A tryptophan in a loop between helices is the landmark of this site, which is otherwise mostly helical and rich in hydrophobic side chains. The target is amphiphysin-like isoform X1 from Centruroides sculpturatus, possibly just one domain of it, and the binder is an 85-residue minibinder. All structures and effects on binding described here came from computation, not experiment.

Target sequence: MCLLPSRYMEPKQCWTKEIVELLELLQNFGKADKTIDEMFDRYVDNFIKQQNIALKLQKELRNYIICVKAMQVASKSLMETISEVYEDKWINSDQIPVKCQILETLWEDYCQKINEAVAAPLNSYLNQFPDMKVGKNLLK

Starting binder: MRRRRDDDDDDDDDEEMAREALRDLRELLGQQAAALRDLAQLIQEGVDDDDDDGDDDARQLASILVIIVEKLEEFARDKERFLRV

Computed backbone of the complex, before any changes:
Amino acid sequence: MCLLPSRYMEPKQCWTKEIVELLELLQNFGKADKTIDEMFDRYVDNFIKQQNIALKLQKELRNYIICVKAMQVASKSLMETISEVYEDKWINSDQIPVKCQILETLWEDYCQKINEAVAAPLNSYLNQFPDMKVGKNLLK
Amino acid sequence: MRRRRDDDDDDDDDEEMAREALRDLRELLGQQAAALRDLAQLIQEGVDDDDDDGDDDARQLASILVIIVEKLEEFARDKERFLRV
Repeated sequence: MCLLPSRYMEPKQCWTKEIVELLELLQNFGKADKTIDEMFDRYVDNFIKQQNIALKLQKELRNYIICVKAMQVASKSLMETISEVYEDKWINSDQIPVKCQILETLWEDYCQKINEAVAAPLNSYLNQFPDMKVGKNLLK
Repeated sequence: MRRRRDDDDDDDDDEEMAREALRDLRELLGQQAAALRDLAQLIQEGVDDDDDDGDDDARQLASILVIIVEKLEEFARDKERFLRV
């Protein structure tokens, strides 16, 4: 009796231990025919493909965040230069550095929010994946 | 076996958190664009109020700063538009 294959979407309750225990149970009852082996291989292959896609997304997101932080550094340097170039005796000269500082703060907030809203949840999602290669080897 | 509805609360919370994060990022980009517009206006007012026409190099440099800041505003607003939900 197979457990719930189509209800098992992404990946909240994906436990390699549970999958291994199910397959051991099926093998202990002498049901290791070709169809059961093919179902297990497809299930593991699909799960590994999803894990590999998420790992690639994590790598690309890390590269994106590095670029965003470089933009933050460049923006800070540019805003400092604008403040230095603006003539001290012109009107608003006391307001230019204040606005530049607000922009620096907004960049800091933007970078922090990308990390909190995108990078941290993806890392948490990936930490929930069991090691399916270990589970497959245990059954072979 | 799964419990319906009670377990759906966890999935709804994750989707709601993602939508809130996108709204927050879009709002931060809008605030950046607004601050850049204010900065460009402050610089332009300084250029326009300068009575000393003999310093054309300083006025020209400040006019270039306005153009730069206005382009940065356009970039922030373009990114804000892409994040609309």

Each step made one or two swaps in the binder and was compared with the running best.

The first step was Leu61→Trp in the binder's second helix, where leucine had packed on the target's Val85. Predicted binding was reduced. The variant could not be placed with confidence, so any explanation is tentative, but the indole may have been too bulky.

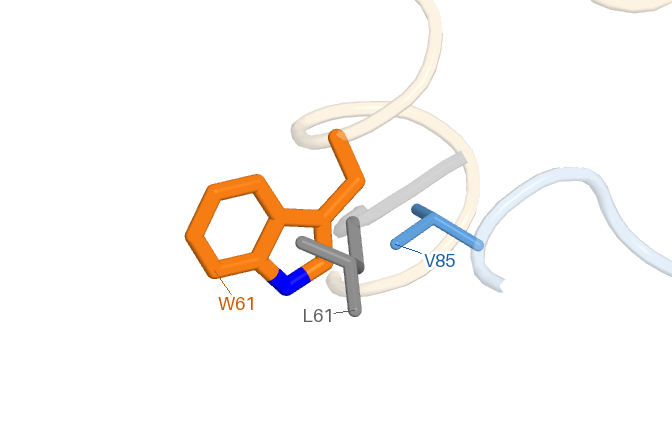
Leu61→Trp near target Val85, with the old side chain gray, the new one orange and target residues blue. Each close-up shows one of several predicted models, with close polar atoms joined by dashes; the discussion ignores those that don't recur across predictions.

Next came Gln31→Trp in the first helix, replacing a side chain that lay against the target's Leu106. This was predicted to bind worse and gave no reliable pose. A hydrophobic neighbor apparently did not guarantee a fit for a large ring.

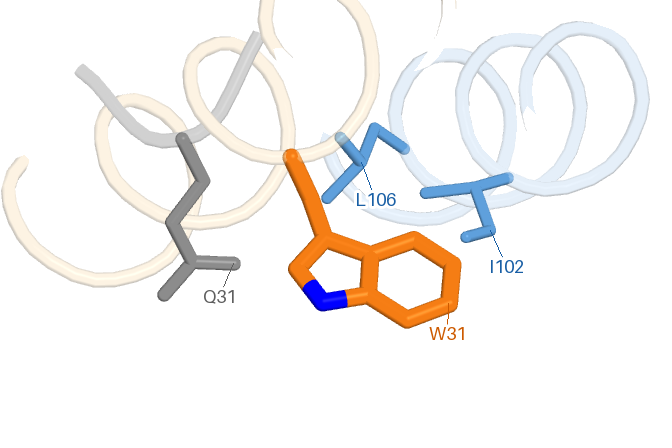
Gln31→Trp, overlaid on the earlier pose, with target Ile102 and Leu106.

Step three paired Leu28→Phe with Leu42→Ile. Leu28 had touched the target's Asp109 and Tyr110, while Leu42 had packed on its Asn92, Gln95 and Ile96 and made a backbone hydrogen bond to Asn92. Predicted binding fell, and the pose was uncertain. Either the ring or isoleucine's branching near the backbone could have been responsible.

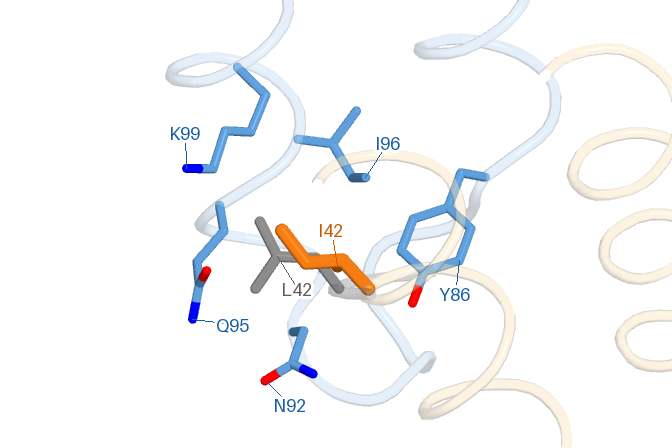
Leu42→Ile with target Tyr86, Asn92, Gln95, Ile96 and Lys99.

Leu28→Tyr then changed that contact with the target's Asp109 and Tyr110 on its own. It too was predicted to bind worse, with no dependable pose. Both aromatic trials here were consistent with a spot better shaped for leucine.

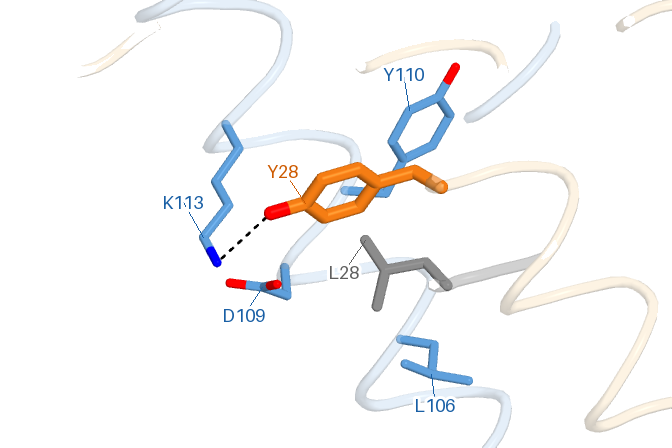
Leu28→Tyr with target Leu106, Asp109, Tyr110 and Lys113.

Step five combined Met1→Arg, at a loop position without steady target contact, and Leu36→Tyr, where leucine had packed on the target's Leu103. Predicted binding improved, and both swaps entered the running best. Tyr36 kept the Leu103 contact and hydrogen-bonded to the target's Trp107, while a pose shift moved binder Leu28 from target Tyr110 to Lys113. Tyrosine's mix of a packing ring and a polar tip was the likelier cause, since Arg1 made no steady contact, but neither swap was tested alone.

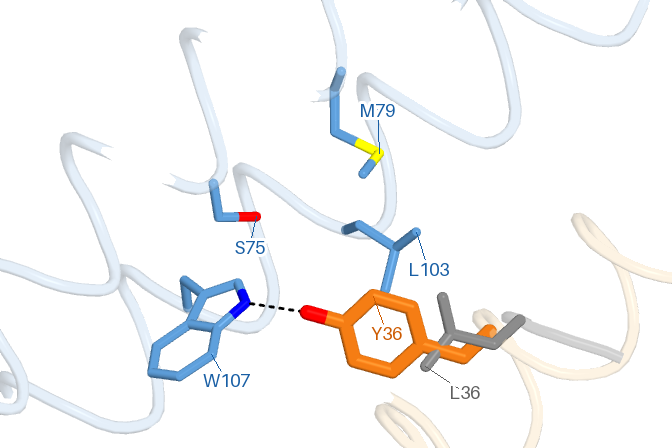
Leu36→Tyr with target Ser75, Met79, Leu103 and Trp107.

Leu42→Asp altered the residue lying against the target's Asn92, Gln95 and Ile96. Predicted binding was reduced, and no trustworthy pose emerged. A short, charged side chain probably could not replace leucine's packing, and aspartate also tends to destabilize helices.

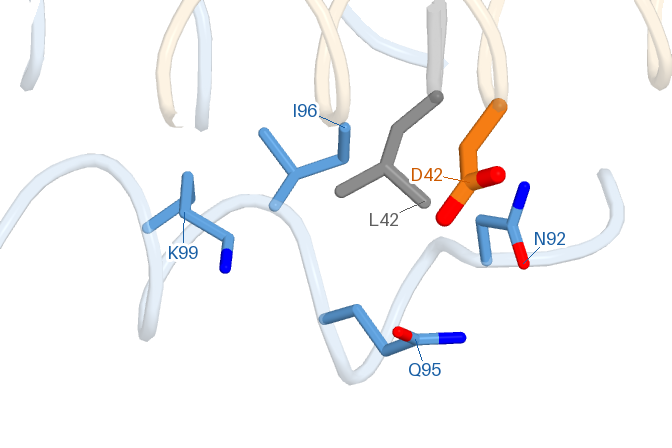
Leu42→Asp, overlaid on the earlier pose, with target Asn92, Gln95, Ile96 and Lys99.

In step seven, Gln32→Phe replaced a glutamine resting on the target's Leu106 and Trp107. The variant was predicted to bind worse. Its placement was unclear, though a rigid ring may have fitted less easily than a flexible amide.

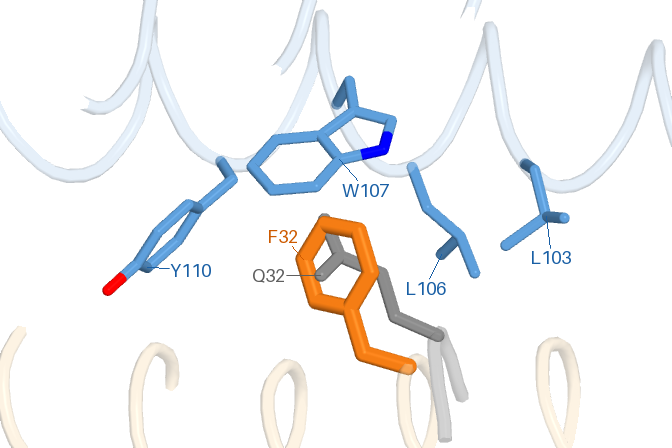
Gln32→Phe with target Leu103, Leu106, Trp107 and Tyr110.

Gly46→Asn added a side chain at the end of the first helix, where glycine had only grazed the target's Tyr86, Trp90 and Ile91. This was predicted to bind better and became the running best. Asn46 packed on Trp90 and Ile91 and hydrogen-bonded to Tyr86 and the Ile91 backbone. The pose shifted, bringing binder Leu61 and Leu65 onto Trp90, while binder Asp38 and Leu39 left the target's Lys99, breaking the Asp38 salt bridge. A small amide likely suited this spot because loops leave backbone groups free to pair.

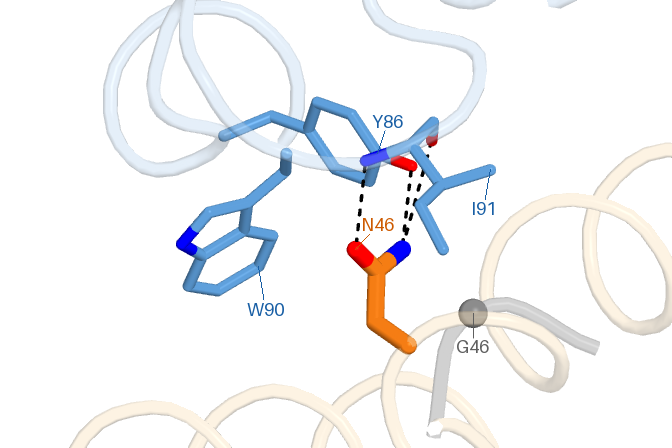
Gly46→Asn with target Tyr86, Trp90 and Ile91.

Step nine, Leu65→Asp, changed a second-helix leucine that now sat on the target's Trp90. Predicted binding dropped. Asp65 only brushed the target's Leu78, Met79 and Ile82, and in the shifted pose binder Leu42 lost its hold on target Asn92. A carboxylate was probably a poor match for that greasy surface.

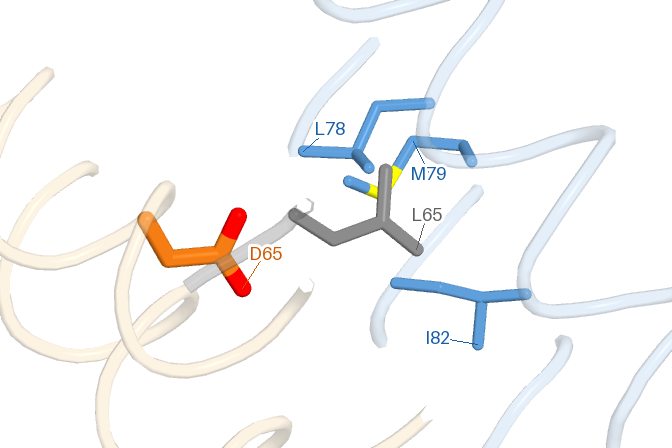
Leu65→Asp, with the old binder overlaid on the new pose, near target Leu78, Met79 and Ile82.

Asp7→Gly changed a residue in the binder's acidic leading loop that had no steady target contact. Predicted binding was essentially unchanged, so the running best stood. Glycine made no steady contact either, which presumably explained the indifference.

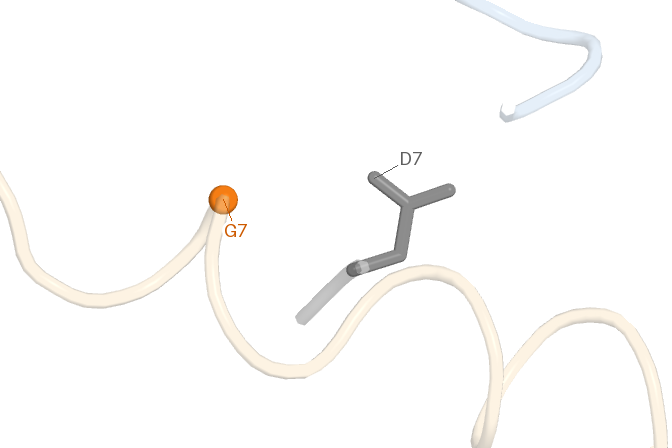
Asp7→Gly, with the old binder overlaid on the new pose and no target residue close enough to draw.

Step eleven joined Ala21→Leu and Leu39→His in the first helix, whose original residues had packed on the target's Ala117 and Ile96, respectively. Predicted binding was sharply reduced, with no credible pose. Leucine may have crowded a close alanine contact, or histidine may have been too polar beside Ile96.

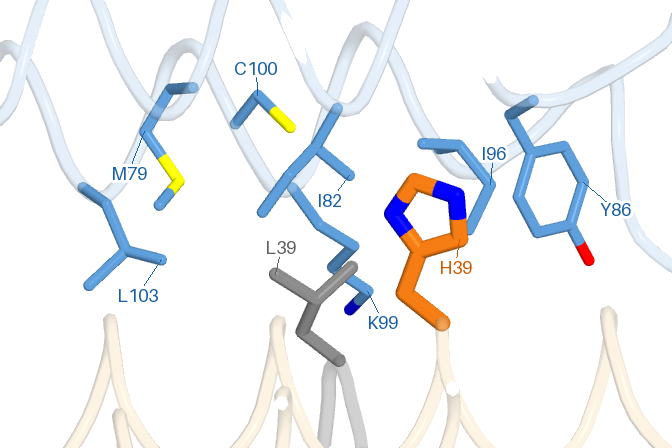
Leu39→His, overlaid on the earlier pose, with target Met79, Ile82, Ile96 and Leu103.

Arg3→Ser and Leu25→His followed. Arg3 had no steady partner, whereas Leu25 had nestled against the target's Tyr110, Lys113 and Ile114. The pair was predicted to bind far worse and could not be positioned reliably. Putting a polar ring into that hydrophobic contact was the more plausible cause, though it was not isolated.

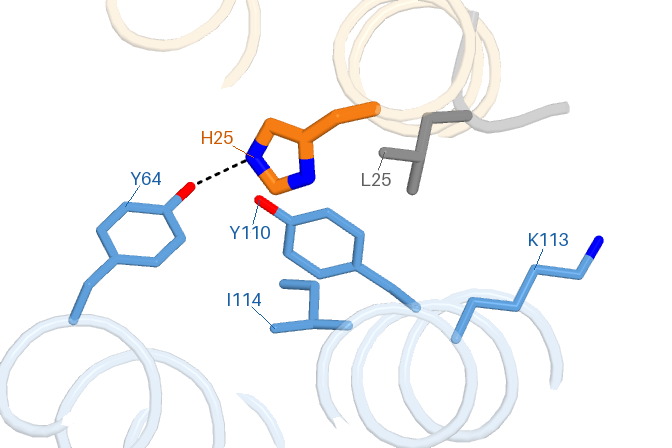
Leu25→His with target Tyr64, Tyr110, Lys113 and Ile114.

Step thirteen made Tyr36→Trp and Ala58→Val. Tyr36 had packed on the target's Leu103 and hydrogen-bonded to its Trp107, and Ala58 had touched its Trp90. Predicted binding declined. Trp36 packed on target Met79 and Leu103 but lacked the hydrogen bond, Val58 stayed on Trp90, and the shifted pose separated binder Ala21 from target Ala117. Losing the hydroxyl may have mattered, but so may valine's weaker preference for helices.

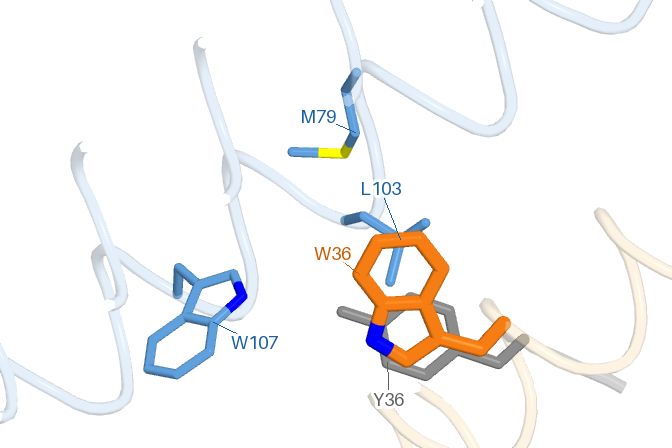
Tyr36→Trp, with the old binder overlaid on the new pose, near target Met79, Leu103 and Trp107.

Ala35→Phe enlarged a first-helix residue that had sat on the target's Leu103. The result was predicted to bind worse. Phe35 reached the target's Ile102, Leu103 and Leu106, and as the pose shifted binder Tyr36 gained a hydrogen bond to target Ser75. These contacts did not explain the loss, although the ring may have strained the fit between helices.

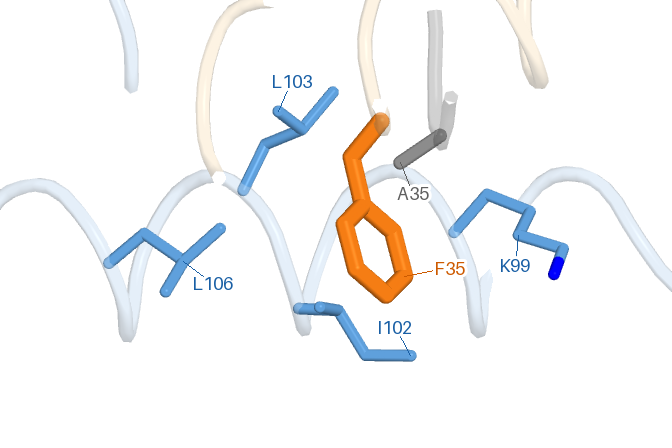
Ala35→Phe with target Lys99, Ile102, Leu103 and Leu106.

Step fifteen paired Asp8→Glu, in the loop and without steady contact, with Leu39→Gln, at the contact with the target's Ile96. Predicted binding fell steeply, and the pose was unresolved. Both polar replacements of Leu39 had now accompanied large losses, suggesting a need for a hydrophobic side chain, although each came with a second swap.

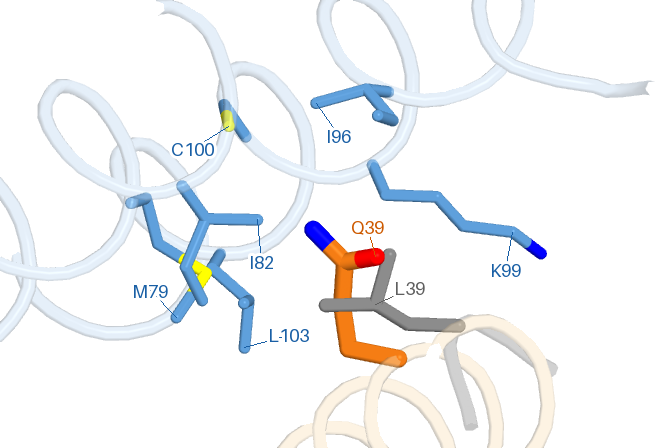
Leu39→Gln with target Met79, Ile82, Ile96 and Leu103.

Gly54→Arg placed a long side chain early in the second helix, where glycine had no steady target contact. Predicted binding improved greatly, making this the running best. Arg54 packed on the target's Trp90, which binder Leu61 and Ala62 left as the pose shifted, and binder Asp49 left target Ile91. Binder Leu28, Tyr36 and Leu39 gained contacts with target Tyr110, Ser75 and Met79, respectively. Arginine can lie against an indole in a cation–π interaction, and replacing glycine may also have steadied the helix. The Tyr110 and Ser75 contacts had appeared in poorer variants too, so they were unlikely to explain the gain alone.

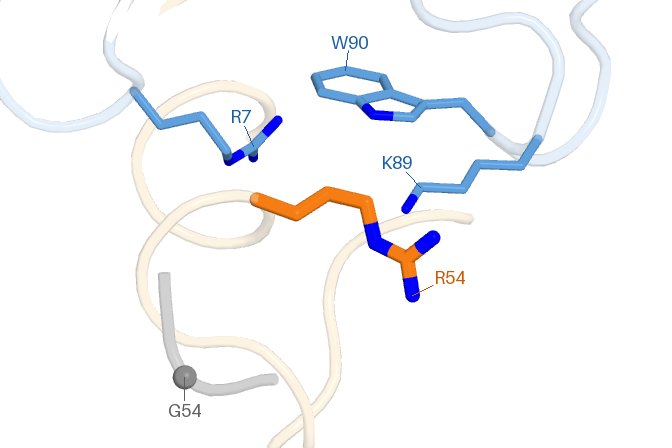
Gly54→Arg, with the old binder overlaid on the new pose, near target Arg7, Lys89 and Trp90.

Step seventeen, Leu29→Phe, replaced a first-helix leucine that had packed on the target's Phe29 and Tyr110. It was predicted to bind much worse. The new ring kept only the Tyr110 contact, and the pose shifted, parting binder Leu28, Gln32 and Tyr36 from target Lys113, Trp107 and Ser75, respectively. The extra bulk may have unseated the helix.

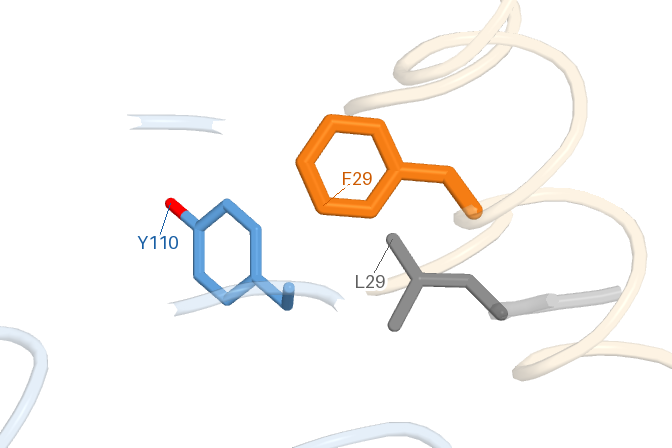
Leu29→Phe, with the old binder overlaid on the new pose, near target Tyr110.

The best design overall came from step sixteen and carried Met1→Arg, Leu36→Tyr, Gly46→Asn and Gly54→Arg. It was predicted to bind far better than the start, with a confidently modelled interface.

Final binder: RRRRRDDDDDDDDDEEMAREALRDLRELLGQQAAAYRDLAQLIQENVDDDDDDRDDDARQLASILVIIVEKLEEFARDKERFLRV

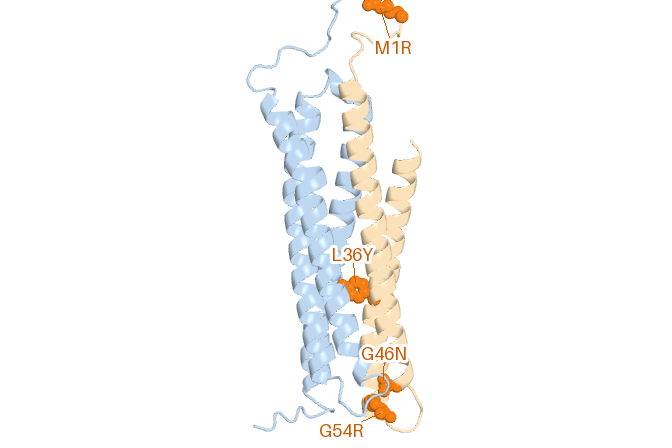
The final complex, with the target pale blue, the binder pale orange and side chains that differ from the start as orange spheres.

The predictions favored leucines at binder positions 25, 28, 29, 39 and 42, running along the target from Ile114 and Tyr110 to Ile96, and a small alanine at 35 against its Leu103. Polar groups were favored where they found partners: tyrosine at 36 by the target's Ser75 and Trp107, and asparagine at 46 by its Tyr86 and Ile91 backbone. Arginine at 54, against the target's Trp90, brought the largest predicted gain.

In the second helix, leucines at 61 and 65 were preferred to the replacements tried, and both ended up on the target's Ile82. The final model also placed binder Phe75 on target Phe29 and formed salt bridges from binder Asp24 to target Lys113 and from binder Lys79 to target Asp33 and Asp37, though no swap tested these. The predictions argued against polar or charged replacements for the interface leucines, and against large aromatic rings at binder positions 28, 29, 31, 32, 35 and 61.